The target is a HEAT repeat domain-containing protein.

Target sequence: MGIDEVGADTDGLFVGALDEIGREDDGPVPCLVALHGRPTRHVFERAASLLGHEEPEQRELGARVLRELGAHDEEGRRPFTAETVEVVLAEIPSEPDAWVLGWLISVLGYHNARETLDLVLGHQAHAAQPVRFAVAAALPCLADPERAQDRVVEALLRLAEDGDDSVRWYALYALFHEAAGVTGERKAAWATALVGRGDARRRAQLHHLGTTFGDGADSGLREALGRERGV

Starting minibinder sequence: MSKEKVKEAMEILKDILEVAESGNATMEDMEDFILIFFILAGYLQSKGGLTKEEAKELEEIHKRLQKRNRERLMEKGFEPIN

Predicted complex (target, then binder):
């Protein structure tokens, strides 16, 4: 006799998690975390049903529960990955809220749903920043783990020139630190190109790296990096 | 090959790592540090002639910078990642 009592306790966790994600701070989310540790059929079905809810906050909760429901096994799957990918893919085409759409894309990344790569790439130019950010963050998880495909690299390069600072920064991080199988020679070329196409601050600070290390040392870069005034 | 340039590049990399790990780097600094690292690493690797110790140093700087960049991403809460 524990199923009904576990269900009632689970309902309390969903109520608590909704409150937790509704706060506009980065505070802890213990109810949400507790749901992640309960990869039961009941929790999955509750979260999946929330993806169709009329309120965007409820759809967000559903996505955030599904994103981390249960730990990865040795093959990189979570307990409900196949069903999670199915219900998320069913929701994405009709999801009107960009914030929720970003979370749905994040679910695909957290489940290593590599078969969804082209669908996620199709959102890279979305008008809303949360969607473009979610694409940049998910792409390394969806790419080939031995060598990122050219289409992933191309998307991250475009996102590295995004007008939004957060999207641009994560795309740089993903491209240079997370993308697999890219040679240092290619990364050096990309970095050089990004400096040359950068804004005036970046160009003023960094434009001489390529010429300096072809012609001679330049101490101006070290001063720009915040050398203490006076010794 | 210029040993002075290799030493200069390595000193620049050590300087950016110190700033990155200090807690005082801005987001713009961290973006620039990624670009600086890979430009200078490309220079160092294209010239050849890094000693075994210098190559080990370069890899250690890379690992620590990547670690700090990841920590910074998580601290800023930029997203529904992880």
């Amino acid at each position: 006799m524990g199923i009904d009592e576990v269900g009632a306790d689970t309902d309390g966790l969903f109520v608590g998690a909704l409150d937790e994600i509704g706060r506009e701070d980065d505070g802890p989310v213990p109810c949400l975390v507790a749901l992640h540790g309960r990869p039961t059929r009941h929790v999955f079905e509750r979260a999946a049903s929330l993806l169709g809810h009329e309120e965007p906050e409820q759809r967000e909760l559903g996505a955030r529960v599904l994103r981390e429901l249960g730990a990865h096994d040795e093959e990189g799957r979570r307990p409900f990955t196949a069903e999670t990918v199915e219900v998320v893919l069913a929701e994405i085409p009709s999801e009107p809220d960009a914030w929720v759409l970003g979370w749905l894309i994040s679910v695909l990344g957290y489940h290593n749903a590599r078969e969804t790569l082209d669908l996620v790439l199709g959102h890279q130019a979305h008008a809303a920043q949360p969607v473009r950010f979610a694409v940049a963050a998910a792409l390394p998880c969806l790419a080939d783990p031995e060598r990122a495909q050219d289409r992933v690299v191309e998307a991250l390069l475009r996102l590295a020139e995004d007008g939004d600072d957060s999207v641009r920064w994560y795309a740089l991080y993903a491209l240079f630190h997370e993308a697999a199988g890219v040679t240092g020679e290619r990364k050096a070329a990309w970095a050089t190109a990004l400096v040359g196409r950068g804004d005036a601050r970046r160009r003023a600070q960094l434009h001489h790296l390529g010429t300096t290390f072809g012609d001679g040392a330049d101490s101006g870069l070290r001063e720009a990096l915040g050398r203490e005034r006076g010794v | 090959m210029s040993k002075e340039k290799v030493k200069e590049a390595m000193e620049i990399l050590k300087d950016i790592l110190e700033v990155a790990e200090s807690g005082n780097a801005t987001m713009e600094d961290m973006e620039d540090f990624i670009l600086i690292f890979f430009i200078l690493a490309g220079y160092l690797q294209s010239k050849g002639g890094l000693t075994k110790e210098e190559a080990k140093e370069l890899e250690e700087i890379h690992k620590r910078l990547q670690k700090r960049n990841r920590e910074r991403l998580m601290e800023k809460g930029f997203e529904p990642i992880n």

Every structure and every effect on binding described here is a computer prediction, not a measurement.

The first trial changes the binder's G42→L and R70→Y, and the predicted association with the target deteriorates sharply. In the starting design, G42 on the second helix just grazes the target's A188, while R70 on the third helix lies against the target's Y173. The variant cannot be placed reliably on the target. Leucine may be too large for the space a glycine occupies, but either change could be responsible.

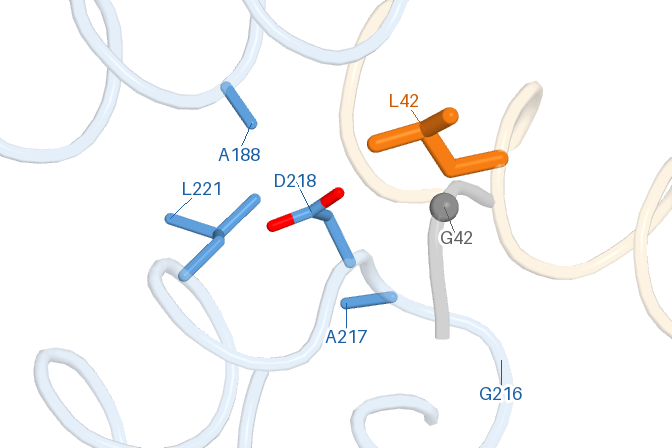
G42→L near the target's A188, A217 and L221, with the old side chain in gray, the new one in orange and target residues in blue. Only one of the repeated predictions is pictured each time, with dashes for its possible hydrogen bonds; a bond that most other predictions lack is treated as absent in the text.

The computed affinity of the M27→S, E31→D variant comes out far behind that of the parent sequence, the best design so far. Both positions are on the second helix. M27 rests on the target's W169, and E31 forms salt bridges with the target's R168 and R202 while touching W169 and L172. No dependable binding arrangement emerges for the variant. Serine offers less nonpolar surface and aspartate has a shorter reach, so both are plausible causes.

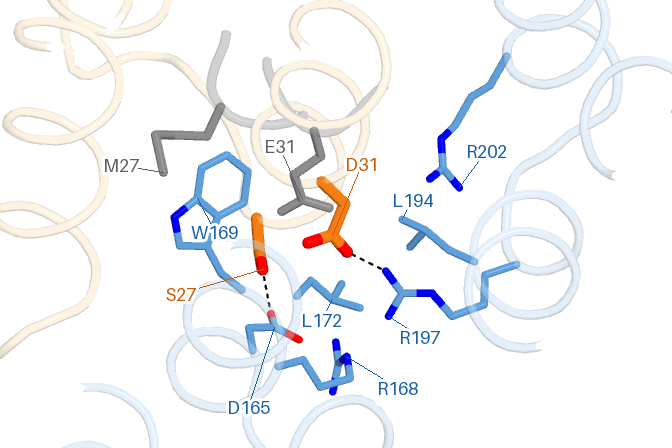
E31→D and M27→S beside the target's R168, W169, L172 and R202.

With F38→L and K47→R, both on the second helix, predicted binding goes down steeply. F38 sits against the target's F176, H177 and K187, whereas K47 has no lasting contact. The variant's position on the target is uncertain. Loss of the aromatic ring is the likelier cause, though the pairing leaves that unproven.

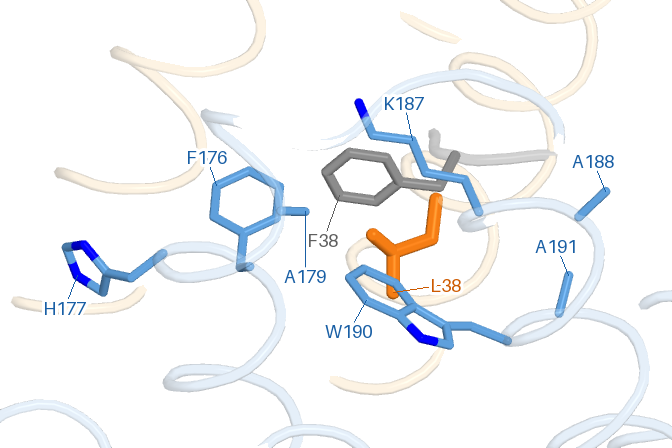
F38→L near the target's F176, H177 and K187.

With E28→S and K76→M, the modelled association improves. On the second helix, E28 gives up its salt bridge with the target's R201, which serine only brushes. On the third, K76 has no stable partner, but methionine settles against the target's W169. The binder's I34 and N69 also gain contact with that tryptophan, and its K5 reaches the target's F213. Fuller burial of the W169 ring may outweigh the lost salt bridge, although neither change is tested alone. Both enter the parent sequence.

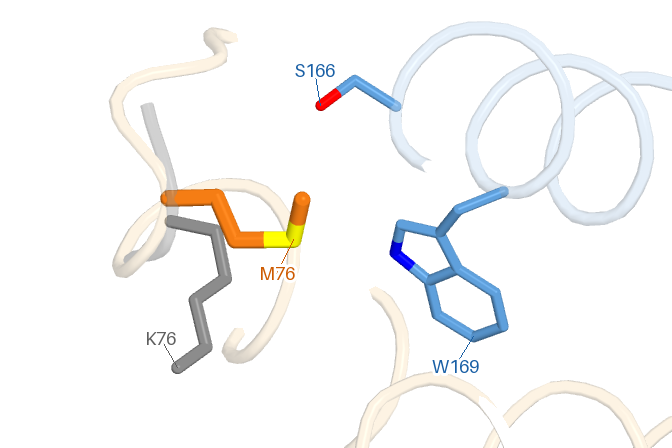
K76→M beside the target's S166 and W169.

The predicted affinity of the N69→F variant comes out behind that of the new parent sequence. N69, on the third helix, touches the target's W169, Y173 and H177 and forms a hydrogen bond with H177. Phenylalanine keeps W169 and Y173 and adds L172, but loses H177, while the binder's I34 loses contact with W169 and L172. The ring appears to sacrifice a polar link and crowd out a neighbor.

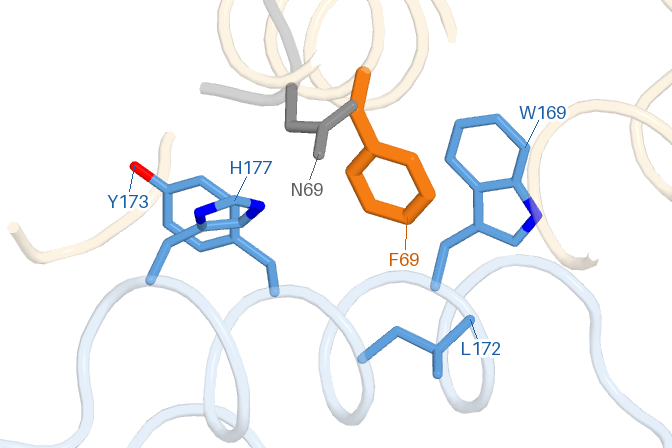
N69→F among the target's W169, L172, Y173 and H177.

After L73→I, also on the third helix, computed binding falls a long way. Both side chains meet the target's W169, Y170 and Y173, so the immediate partners do not explain the drop. Nearby, the binder's I34 loses W169 and its N69 no longer lies against H177. Isoleucine branches closer to the backbone than leucine, which may disturb the fit among these rings.

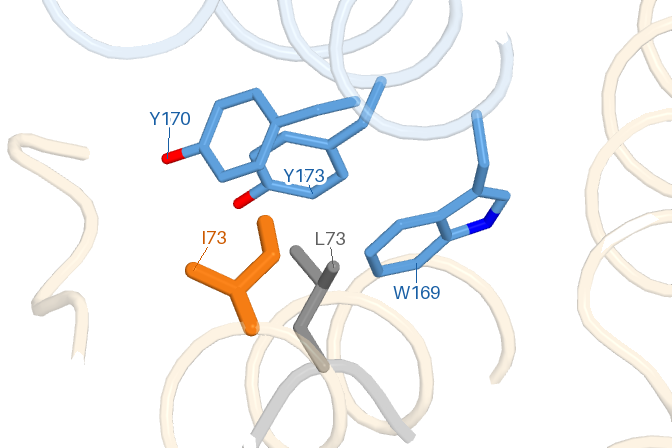
L73→I against the target's W169, Y170 and Y173.

With E31→N, the predicted association weakens greatly. Asparagine touches the target's W169 and L172, but being shorter and neutral, it forms neither of glutamate's salt bridges with R168 and R202. The binder's K5, E8 and I12, on the first helix, also lose the target's F213. Together with the earlier aspartate variant, this suggests that position 31 needs reach and probably charge.

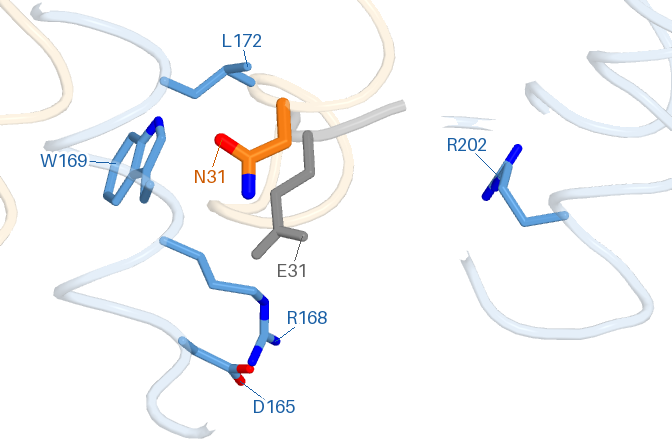
E31→N near the target's R168, W169, L172 and R202.

The M27→D variant trails the parent sequence by a wide margin in computed affinity. Methionine covers part of the target's W169, and with aspartate there is no convincing placement of the binder. A short, charged side chain is probably a poor cover for the ring, and it may be repelled by the target's nearby D165.

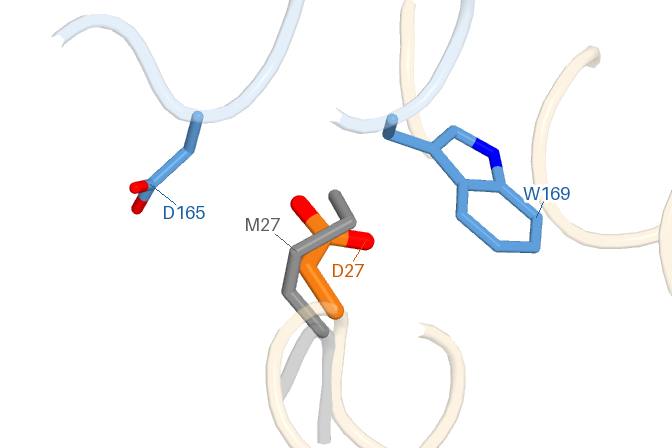
M27→D near the target's D165 and W169, with the variant superimposed on the earlier design's pose.

With I39→V, on the second helix, predicted binding drops heavily. Isoleucine reaches the target's A191, T192 and L209, while valine, one carbon smaller, keeps only A191. The binder shifts, and its D32 loses a salt bridge with the target's R201 and its F38 loses H177. Filling this pocket appears to help hold the whole helix in position.

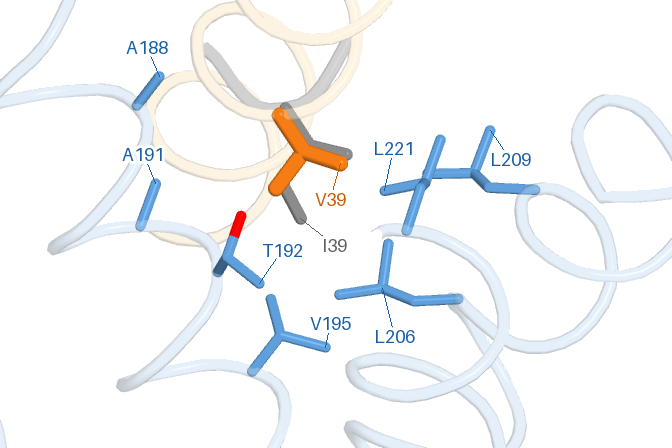
I39→V near the target's A191, T192 and L209.

With M1→L and Y43→K, the modelled association deteriorates markedly. At the binder's N-terminus, leucine gains a contact with the target's F213 that methionine lacks. On the second helix, lysine still touches F213 as tyrosine does, but the binder's E8 and I12 lose it. New salt bridges, from the binder's D15 and E18 to the target's R222 and R229, do not compensate. F213 may prefer an aromatic neighbor to a charged one, though the two changes cannot be separated.

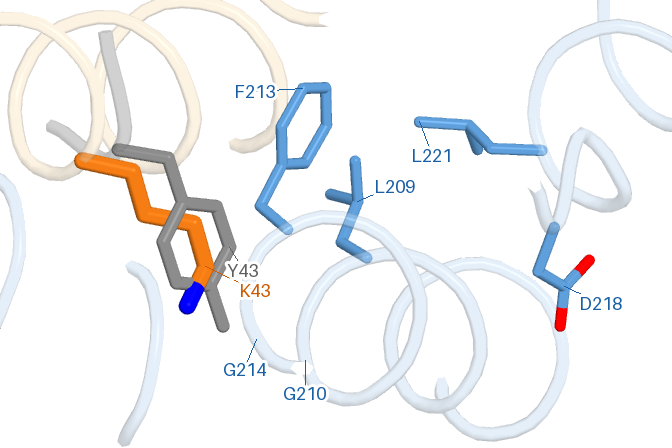
Y43→K near the target's L209 and F213.

The predicted affinity of the M27→L, F38→A variant falls far short of the parent sequence. L27 keeps the target's W169 and adds D165 and S166. A38 still touches F176 and K187 but loses H177. Elsewhere, the binder's M30 and I34 lose W169, and its I39 loses T192. Both variants lacking the ring at position 38 fare badly, which hints that it matters, but each carries a second change.

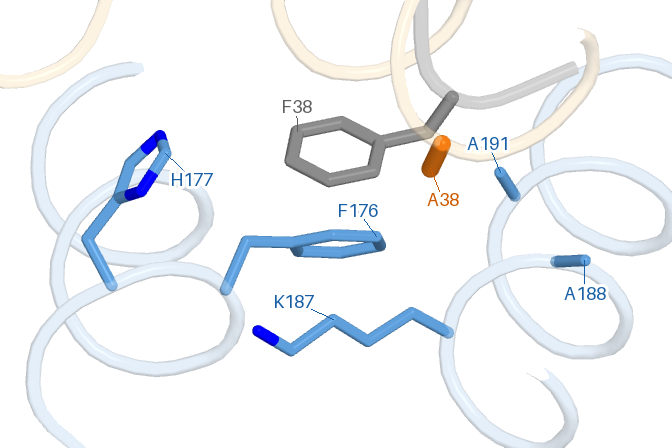
F38→A near the target's F176, H177 and K187.

With F78→Q, in the loop after the third helix, computed binding goes up. Phenylalanine lies against the target's F133 and S166. Glutamine keeps both, adds Y170 and forms a hydrogen bond with S166, while the binder's I81 gains the target's A137. This site seems to suit a side chain that can both pack and pair with a hydroxyl group. Q78 joins S28 and M76 in the parent sequence.

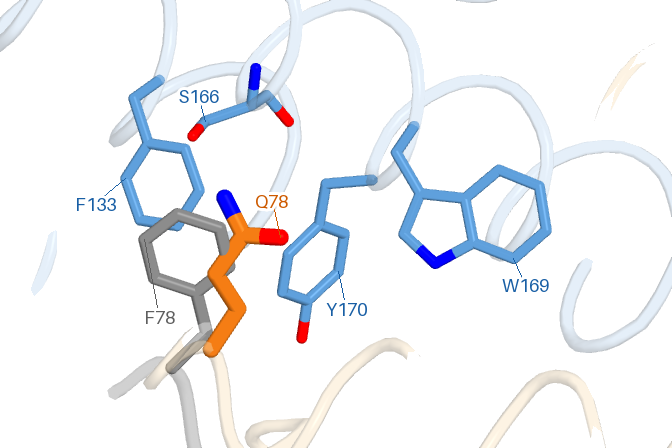
F78→Q among the target's F133, S166 and Y170.

When L73→I is made in this updated parent sequence, the predicted association again deteriorates sharply. The target's W169, Y170 and Y173 remain its partners, but this time the binder's I81 loses the target's Y110, A137 and C141. A large penalty in two backgrounds suggests that leucine's shape matters, even though the disrupted contacts differ.

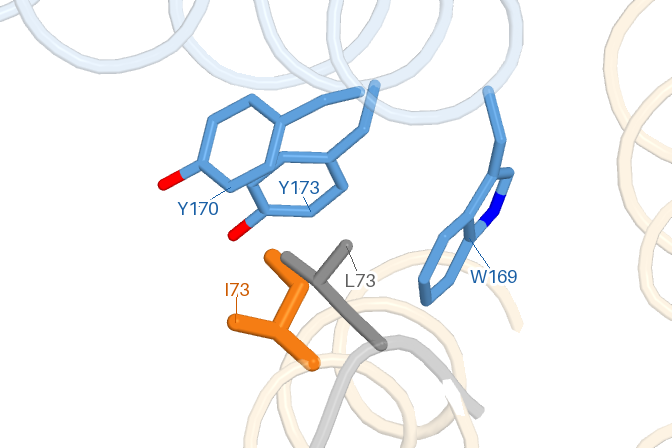
L73→I beside the target's W169, Y170 and Y173.

The computed affinity of the N69→F variant, set against the parent sequence with Q78, comes out far behind. Phenylalanine again gains the target's L172 at the cost of the hydrogen bond with H177, and the binder's I34 again loses W169. New hydrogen bonds, from the binder's R70 to the target's Y173 and from its N82 backbone to E178, do not make up the difference. A small polar residue seems the better fit.

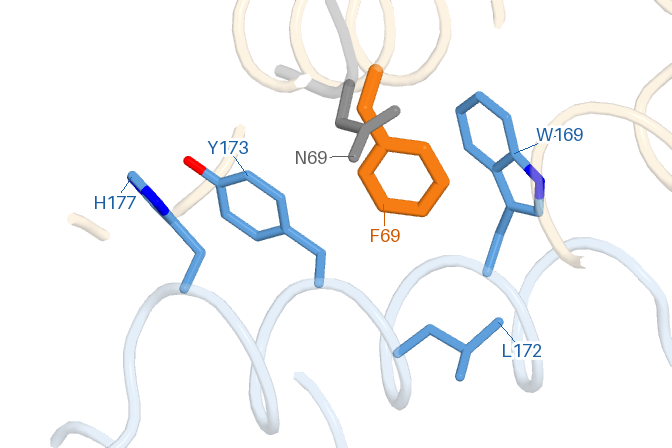
N69→F near the target's W169, L172, Y173 and H177.

With E31→Q and L73→I, predicted binding goes down steeply. Glutamine keeps contact with the target's R168, W169 and L172, but replaces the two salt bridges with hydrogen bonds to R202 and the backbone of D165. I73 keeps leucine's three aromatic partners, while the binder's N69 loses W169 and its hydrogen bond with H177. Since L73→I alone is strongly unfavorable, this trial cannot show what removing the charge at position 31 costs.

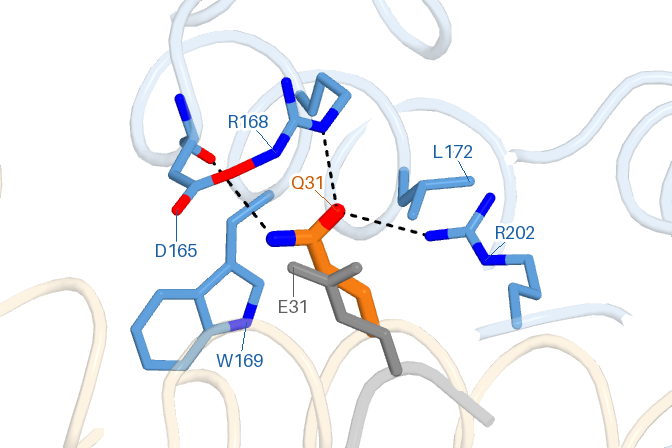
E31→Q near the target's D165, R168, W169 and R202.

The best design overall carries E28→S, K76→M and F78→Q. It is predicted to bind far better than the starting design, and its interface is modelled with confidence.

Final sequence: MSKEKVKEAMEILKDILEVAESGNATMSDMEDFILIFFILAGYLQSKGGLTKEEAKELEEIHKRLQKRNRERLMEMGQEPIN

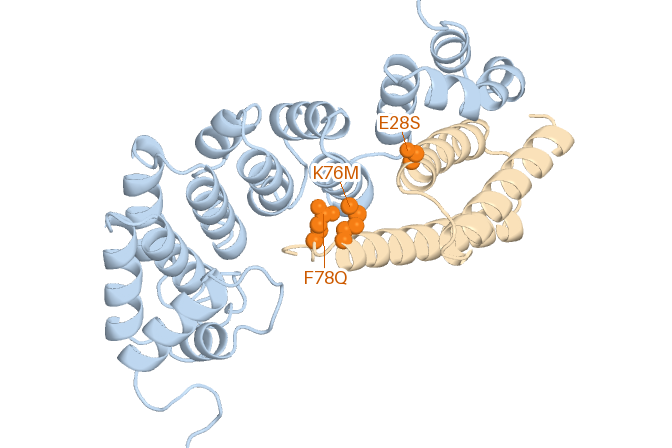
The final complex, with the target in pale blue, the binder in pale orange and the side chains that differ from the start as orange spheres.

For this target, the predictions favor a binder whose second helix presents large nonpolar side chains. The binder's L35, F38 and I39 cover the region around the target's F176 and A191, while I36, L40 and Y43, helped by the first helix, meet the target's L209 and F213 region. Of these, isoleucine at 39 has the most direct support. The target's W169 is best surrounded by nonpolar residues, including the binder's M27, I34, L73 and M76.

The favored polar residues each have a specific partner on the target: glutamate at binder position 31 for R168 and R202, asparagine at 69 for H177, and glutamine at 78 for S166. The predictions argue against aspartate at 27, a shorter side chain at 31 or 39, phenylalanine at 69 and isoleucine at 73. More tentatively, because the evidence comes from paired changes, they favor keeping the rings at 38 and 43 and leaving position 42 small.